Scientist: The target is the alkaline proteinase inhibitor/outer membrane lipoprotein Omp19 domain-containing protein, or possibly one domain of it: MIHNGCTYRTIAWLLVTFMMFFGDLAMASSLKLADPSQLAGKWQATLIANGGSPESQASTVCTLVLHANQTLGEGAECLSAWLGEQTTGWFTEPDGLAITGPEGSKVLFFSQHRDGFYQSTLKSGLIITLQR

The starting nanobody, numbered sequentially along its chain, is: QVQLVESGGGLVQAGGSLRLSCVVSGSVSSLNNVGWYRQAPGKQRELVAAIIGSTIPVYVDSVKGRFTISKDNAKKTVYLQMNSLKPEDTADYFCNLLQARRDAEDVWGQGTQVTVSS

Computed backbone of the complex, before any changes:
Amino acid sequence: MIHNGCTYRTIAWLLVTFMMFFGDLAMASSLKLADPSQLAGKWQATLIANGGSPESQASTVCTLVLHANQTLGEGAECLSAWLGEQTTGWFTEPDGLAITGPEGSKVLFFSQHRDGFYQSTLKSGLIITLQR
Amino acid sequence: QVQLVESGGGLVQAGGSLRLSCVVSGSVSSLNNVGWYRQAPGKQRELVAAIIGSTIPVYVDSVKGRFTISKDNAKKTVYLQMNSLKPEDTADYFCNLLQARRDAEDVWGQGTQVTVSS
């Protein structure tokens, strides 16, 4: 580093990016958004209260339908009740999916933890999972 | 604009009962998603009980069968009936509106202290 911390941080970021870029030369990979048609269908939505241990969890379930046209079907009212906001749609994001309200704004984001399993932790501390 | 006022706490012997009340005032039309939290000294605030979607009660295991959450929408009041109290239930108790969005502003009342003596 010749100068102050801004220059050092820029060089450090470039080196990290440089290593990742060279590492990716053998693999033409990047995050891929799931096609809505791949996630469309029926999901089991589970609302979980976390009491601090597996034995202290409480849960309730709804069936949630994601339509390929990115609208919500069955279970939209159930999810809306759990969130306290209207939910009408959804879309894919890297490593997850988002639920939207009537104006298209994001209401909730689910992180993908594994194939067919998504999870969101609400500000309240409750957990919602989507599984199929 | 939302205010939360908890009351009903106090000192009680183990095995006893208390009923907590929480009056919600300000720009609130209904109590669709509400909860009770507690915070013991040196610990993080934790959810104890909630009503989700206006009708579905949810309880953490440590209070199931002993605590009952209820509400009165006309009075904008949330209740927590606590029976079979244990010393481990000693904490400050807070009610709140359950918010899903991470960008929602946190609003808390002063809480009401529950002390359970052995």

Colleague: All the structures and binding outcomes here are computed predictions, not measurements.

Scientist: The binder's R102, in CDR3, hydrogen-bonds to the backbone of target T121. How would you characterise binding with R102->Y?

Colleague: Essentially unchanged in the prediction, so the starting design remains the template. Tyrosine only grazes target K106 and K123, and the binder's D106 loses its salt bridge to K123. The arginine seems dispensable.

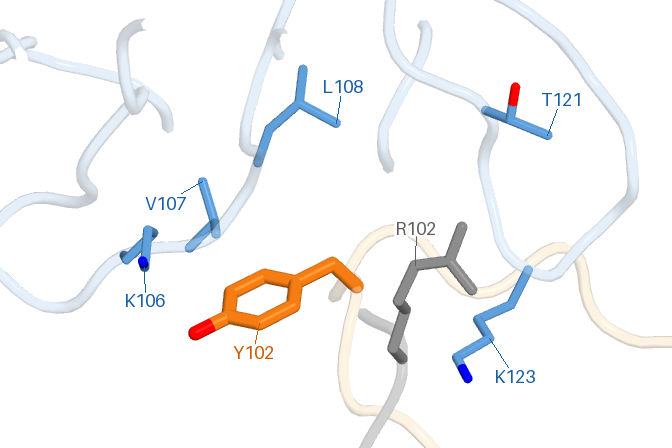
R102->Y near target K106, T121 and K123, with the old side chain gray, the new one orange and target residues blue. These views use one predicted model apiece and draw its polar contacts as dashes; the text goes by what most predictions agree on, which may be fewer bonds.

Scientist: Nearby, the binder's A104 makes a backbone hydrogen bond to target K123. Does A104->R impair binding?

Colleague: No, predicted binding is left intact, and the template stays. Arginine keeps that bond and adds a salt bridge to target E85. The binder's R101 already pairs with E85, so a second partner may add little.

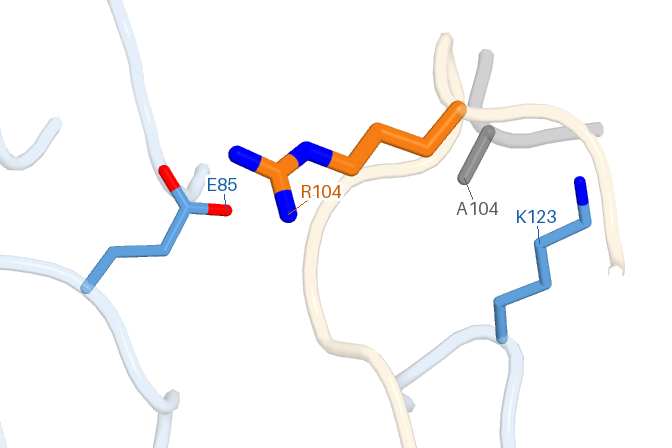
A104->R with target E85 and K123.

Scientist: Does R102->I, replacing the arginine that reaches target T121, improve complementarity?

Colleague: No, modelled binding is about the same, and we keep the template. Isoleucine just brushes target K123. As with tyrosine, losing the T121 bond and the binder's D106 salt bridge appears to cost little.

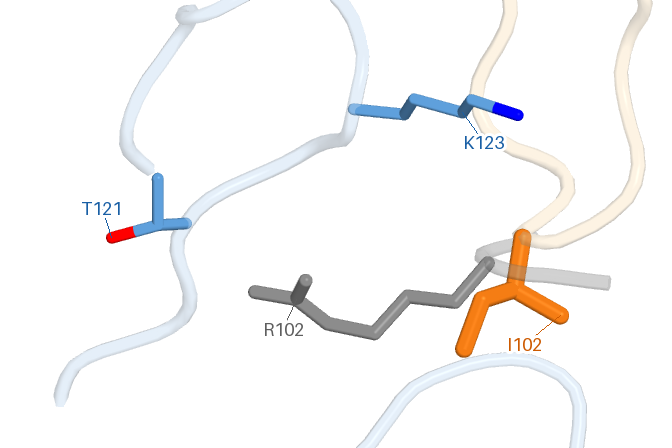
R102->I with target T121 and K123.

Scientist: The binder's L98, in CDR3, rests against target S124. Does L98->R gain or lose affinity?

Colleague: It loses predicted affinity, so it is dropped. The mutant has no reliable placement on the target, leaving no contacts to interpret. A long, charged side chain may be hard to accommodate there.

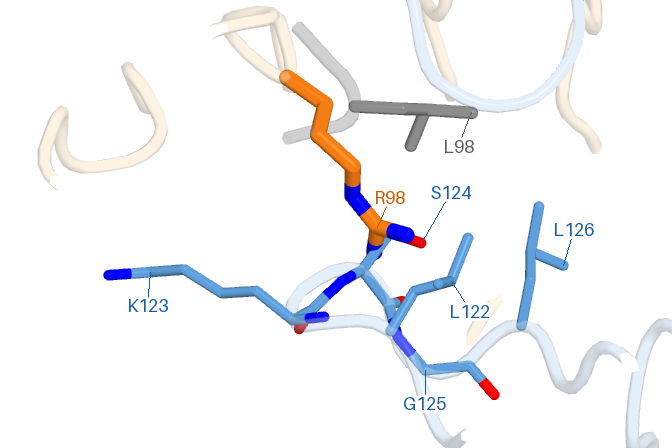
L98->R laid onto the template's pose, with target L122 through L126.

Scientist: In CDR2, the binder's G53 shares a backbone hydrogen bond with target A81. Would G53->F be expected to raise or lower binding?

Colleague: Lower it, most likely, and the template stands. The modelled position of this mutant is uncertain too. Glycine lets backbones approach closely, and my guess is that a phenyl ring obstructs that.

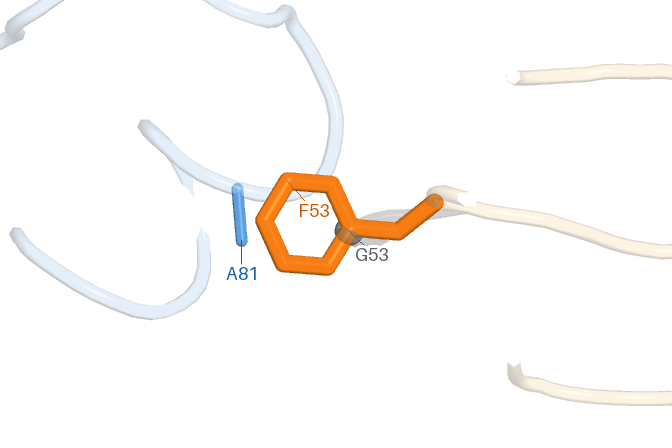
G53->F with target A81.

Scientist: L98->F changes the binder's leucine against target S124 to an aromatic. Keep or toss?

Colleague: Toss; predicted binding worsens, with no trustworthy bound arrangement. Since arginine also does worse, size or shape may matter here, and being hydrophobic seems insufficient.

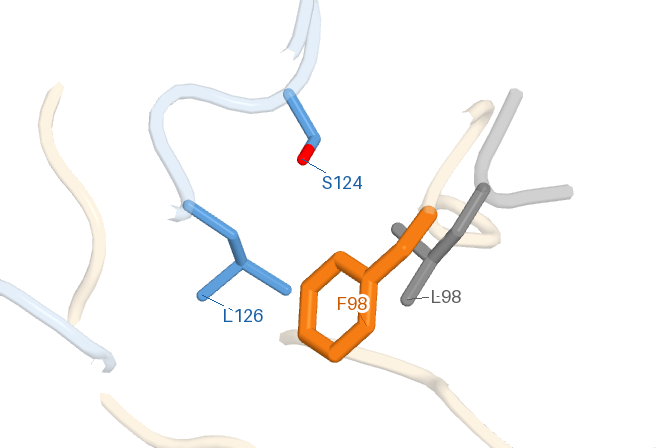
L98->F with target S124 and L126.

Scientist: The binder's V58, in CDR2, touches target A49 and A58. What is the outcome of V58->L?

Colleague: Greatly improved binding is predicted, and this becomes the template. Leucine contacts target L47, A58, S59 and T60. Elsewhere, the binder's N33 and Q99 gain hydrogen bonds to the backbones of target A81 and K123, respectively. The extra carbon probably fills space beside target L47, burying more nonpolar surface.

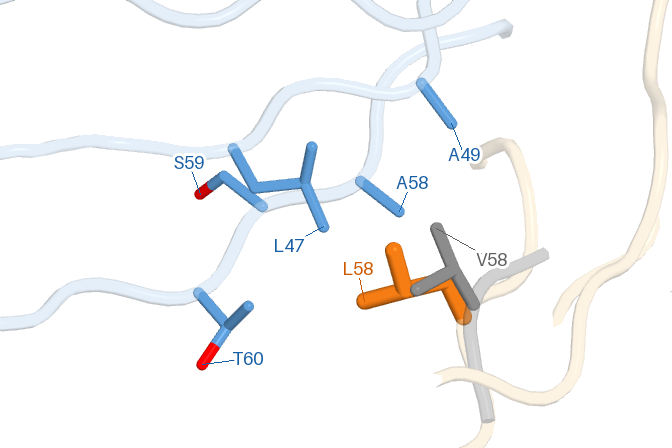
V58->L with target L47, A49, A58, S59 and T60.

Scientist: In CDR3, the binder's L98 touches target S124, while its A100 touches target L83 and L122 and pairs backbones with K123. Does L98->M/A100->Y impair binding?

Colleague: Yes, severely in the prediction, so neither is kept. Methionine contacts target L126 instead. Tyrosine lies against target L83, E85 and L122 but lacks the backbone bond, and the binder's L58 loses target L47. The pair may shift the whole binder, though I can't blame either substitution alone.

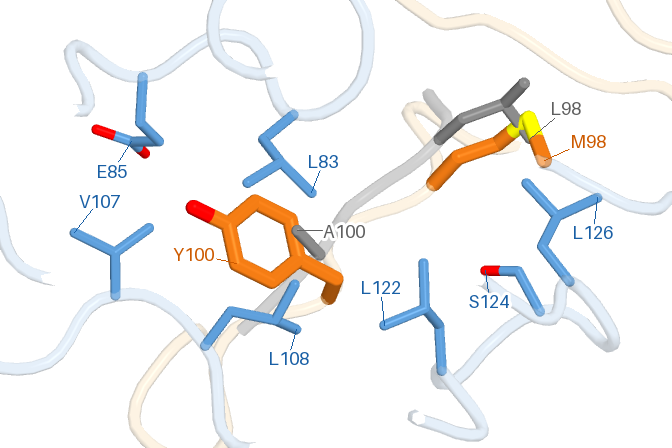
L98->M/A100->Y with target L83, E85, L122, S124 and L126.

Scientist: The binder's Q99 leans on target K123 and forms backbone hydrogen bonds with K123 and S124. Does Q99->T improve the fit?

Colleague: No, computed binding worsens, and the template is unchanged. Threonine only skims target L83, E85, K123 and S124, and the binder's A100 and R101 each lose a hydrogen bond to the target backbone. Branching close to the main chain may distort CDR3.

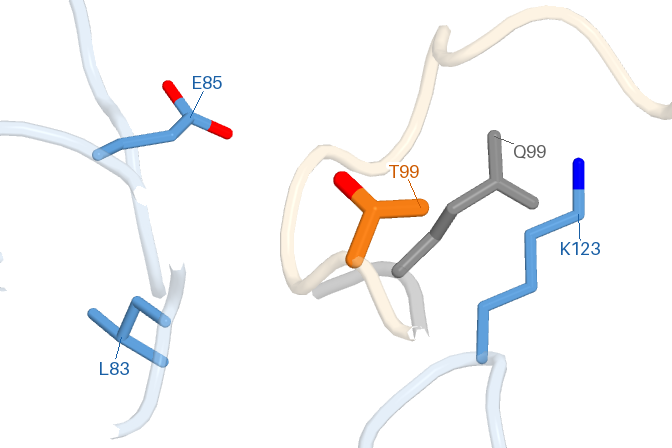
Q99->T with target L83, E85 and K123.

Scientist: The binder's P57, in CDR2, has no lasting contact with the target. Does P57->K gain or lose affinity?

Colleague: It gains predicted affinity and becomes the template, alongside V58->L. K57 makes a backbone hydrogen bond to target Q57, and the binder's D61 pairs backbones with target G51. The binder's L58 trades target A58 and S59 for E55. Proline is rigid and has no amide hydrogen, so freeing the backbone may matter more than adding charge.

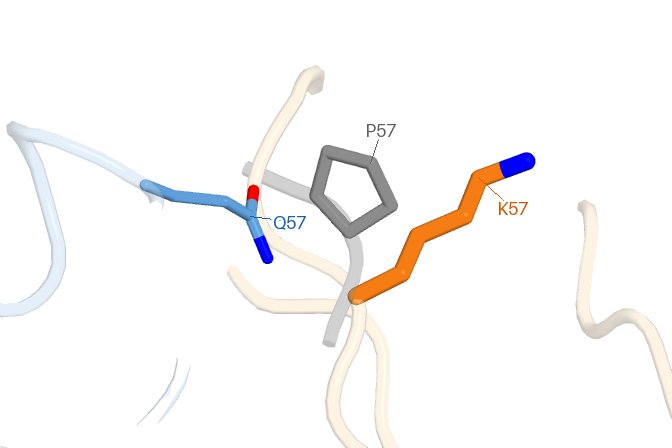
P57->K with target Q57.

Scientist: The binder's R101, in CDR3, forms a salt bridge with target E85 and a hydrogen bond to S105. Should R101->Q raise or lower binding?

Colleague: Neither; it would likely leave binding unchanged, so the template keeps arginine. Glutamine makes only fleeting contact with E85. The contacts don't explain that tolerance, although exposed salt bridges often contribute little because water competes for the charges.

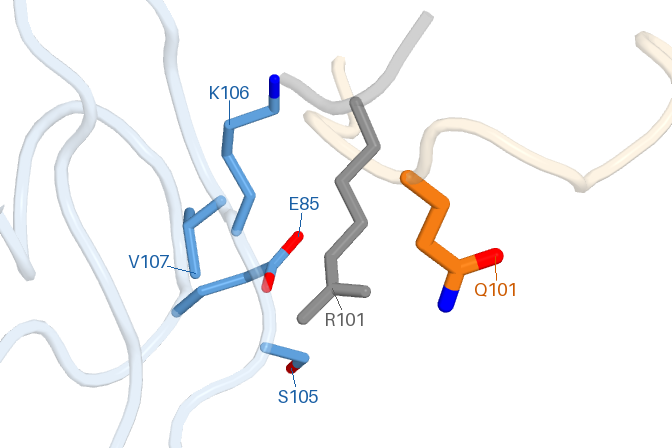
R101->Q with target E85, S105, K106 and V107.

Scientist: The binder's L58 now sits against target L47 and E55. L58->R: keep or toss?

Colleague: Toss; predicted binding is far worse, and no dependable complex emerges. Target E55 could offer a countercharge, but putting arginine against the nonpolar L47 probably costs too much.

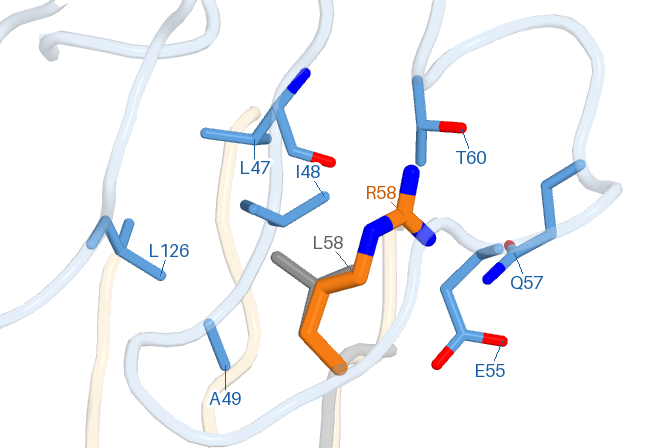
L58->R laid onto the template's pose, with target L47, A49, E55 and L126.

Scientist: How would you describe L58->I, at that same contact with target L47 and E55?

Colleague: Predicted binding is about equal, and leucine stays. Isoleucine nestles against target L47, A49 and L126. The site seems to accept either shape of an aliphatic side chain this size.

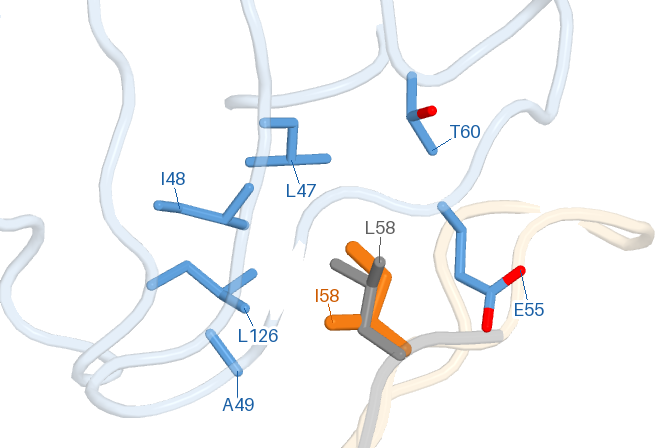
L58->I with target L47, A49, E55 and L126.

Scientist: The binder's I52, in CDR2, touches target W82 and L126, and its R102 bonds to the backbone of target T121. Does I52->V/R102->E impair binding?

Colleague: No, it improves predicted binding, and both join the template. Valine keeps W82 and L126 and adds target L47, while E102 makes a backbone hydrogen bond to target K123. The smaller valine may seat better, and glutamate may suit the nearby lysine, though no salt bridge appears. Neither substitution is tested alone, so the credit can't be divided.

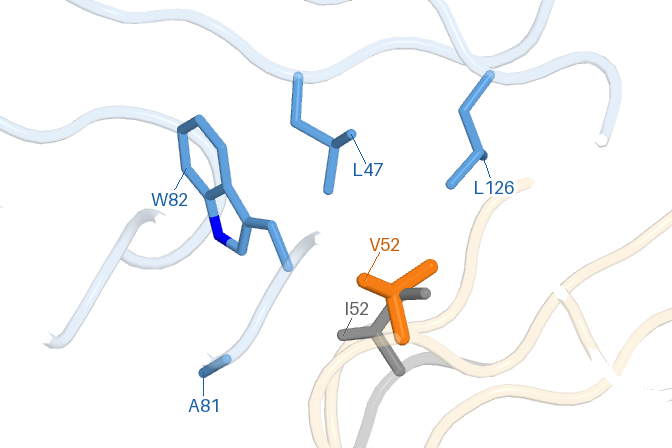
I52->V with target L47, A81, W82 and L126.

Scientist: In this template the binder's L58 contacts target L47, I48 and E55. Does L58->P improve complementarity?

Colleague: No, modelled binding falls sharply, so it is discarded. Proline scarcely reaches target A49 and L126, and the binder's V60 and D61 both lose target G51. It probably leaves the hydrophobic site underfilled while constraining the backbone.

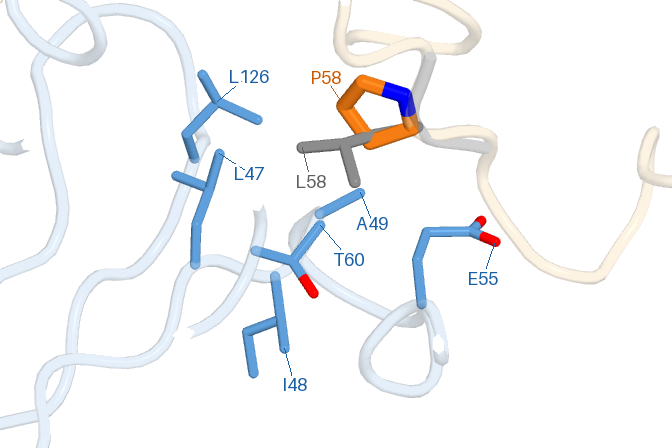
L58->P with target L47, I48, A49, E55 and L126.

Scientist: The binder's K57 has its backbone bond to target Q57, and its L58 meets target L47, I48 and E55. Does K57->F/L58->Q gain or lose affinity?

Colleague: It loses predicted affinity, and the template stands. Phenylalanine finds no stable partner. Glutamine touches target A49 and hydrogen-bonds to its backbone, but gives up leucine's contacts. A polar bond may be a poor trade for that packing, although either substitution could be responsible.

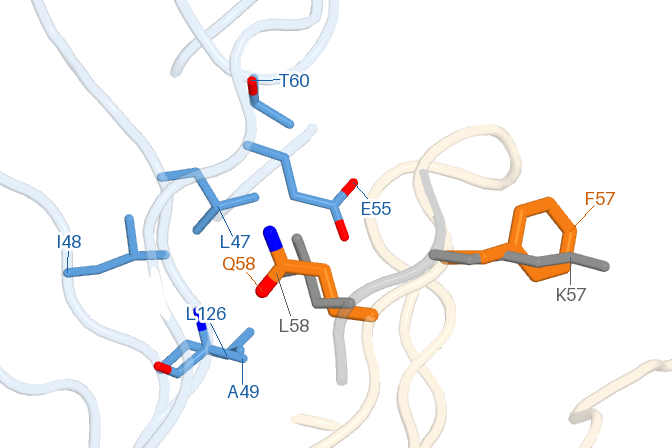
K57->F/L58->Q with target L47, I48, A49, E55 and L126.

Scientist: Which design is best overall?

Colleague: The one carrying I52->V/P57->K/V58->L/R102->E, which has a confidently modelled interface and is predicted to bind far better than the start: QVQLVESGGGLVQAGGSLRLSCVVSGSVSSLNNVGWYRQAPGKQRELVAAIVGSTIKLYVDSVKGRFTISKDNAKKTVYLQMNSLKPEDTADYFCNLLQAREDAEDVWGQGTQVTVSS

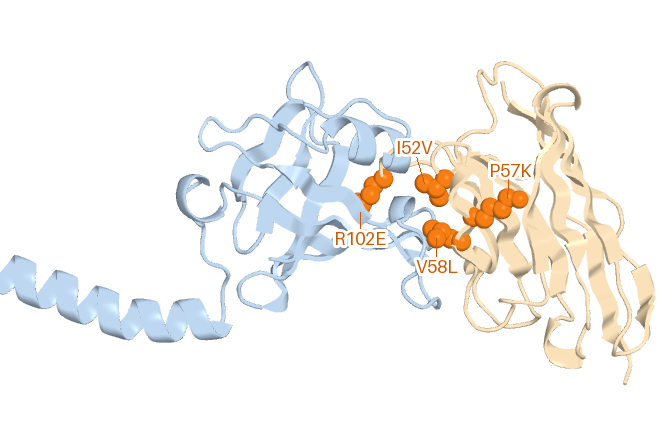
The whole final complex, with the target pale blue, the binder pale orange and side chains that differ from the start as orange spheres.

Scientist: What does this target want from a binder?

Colleague: The predictions favor aliphatic side chains from CDR2 against the target's nonpolar surface around L47, W82 and L126. Binder position 58 matters most clearly: leucine or isoleucine suits it, valine seems too small, and arginine and proline do very poorly. Valine fits at 52, lysine beats proline at 57, and glycine beats phenylalanine at 53. The framework also contributes, with binder Y37 on target S124, D61 on the G51 to S53 loop and K64 paired with E55.

In CDR3, which lies along target K123 and S124, they favor keeping L98, Q99 and A100, and avoiding arginine or phenylalanine at 98, threonine at 99 and the M98/Y100 pair. Binder positions 101, 102 and 104 are more permissive, with E102 favored in combination with V52. Adding or removing a salt bridge to target E85 barely changes predicted binding, so close packing and backbone hydrogen bonds look like the better priorities.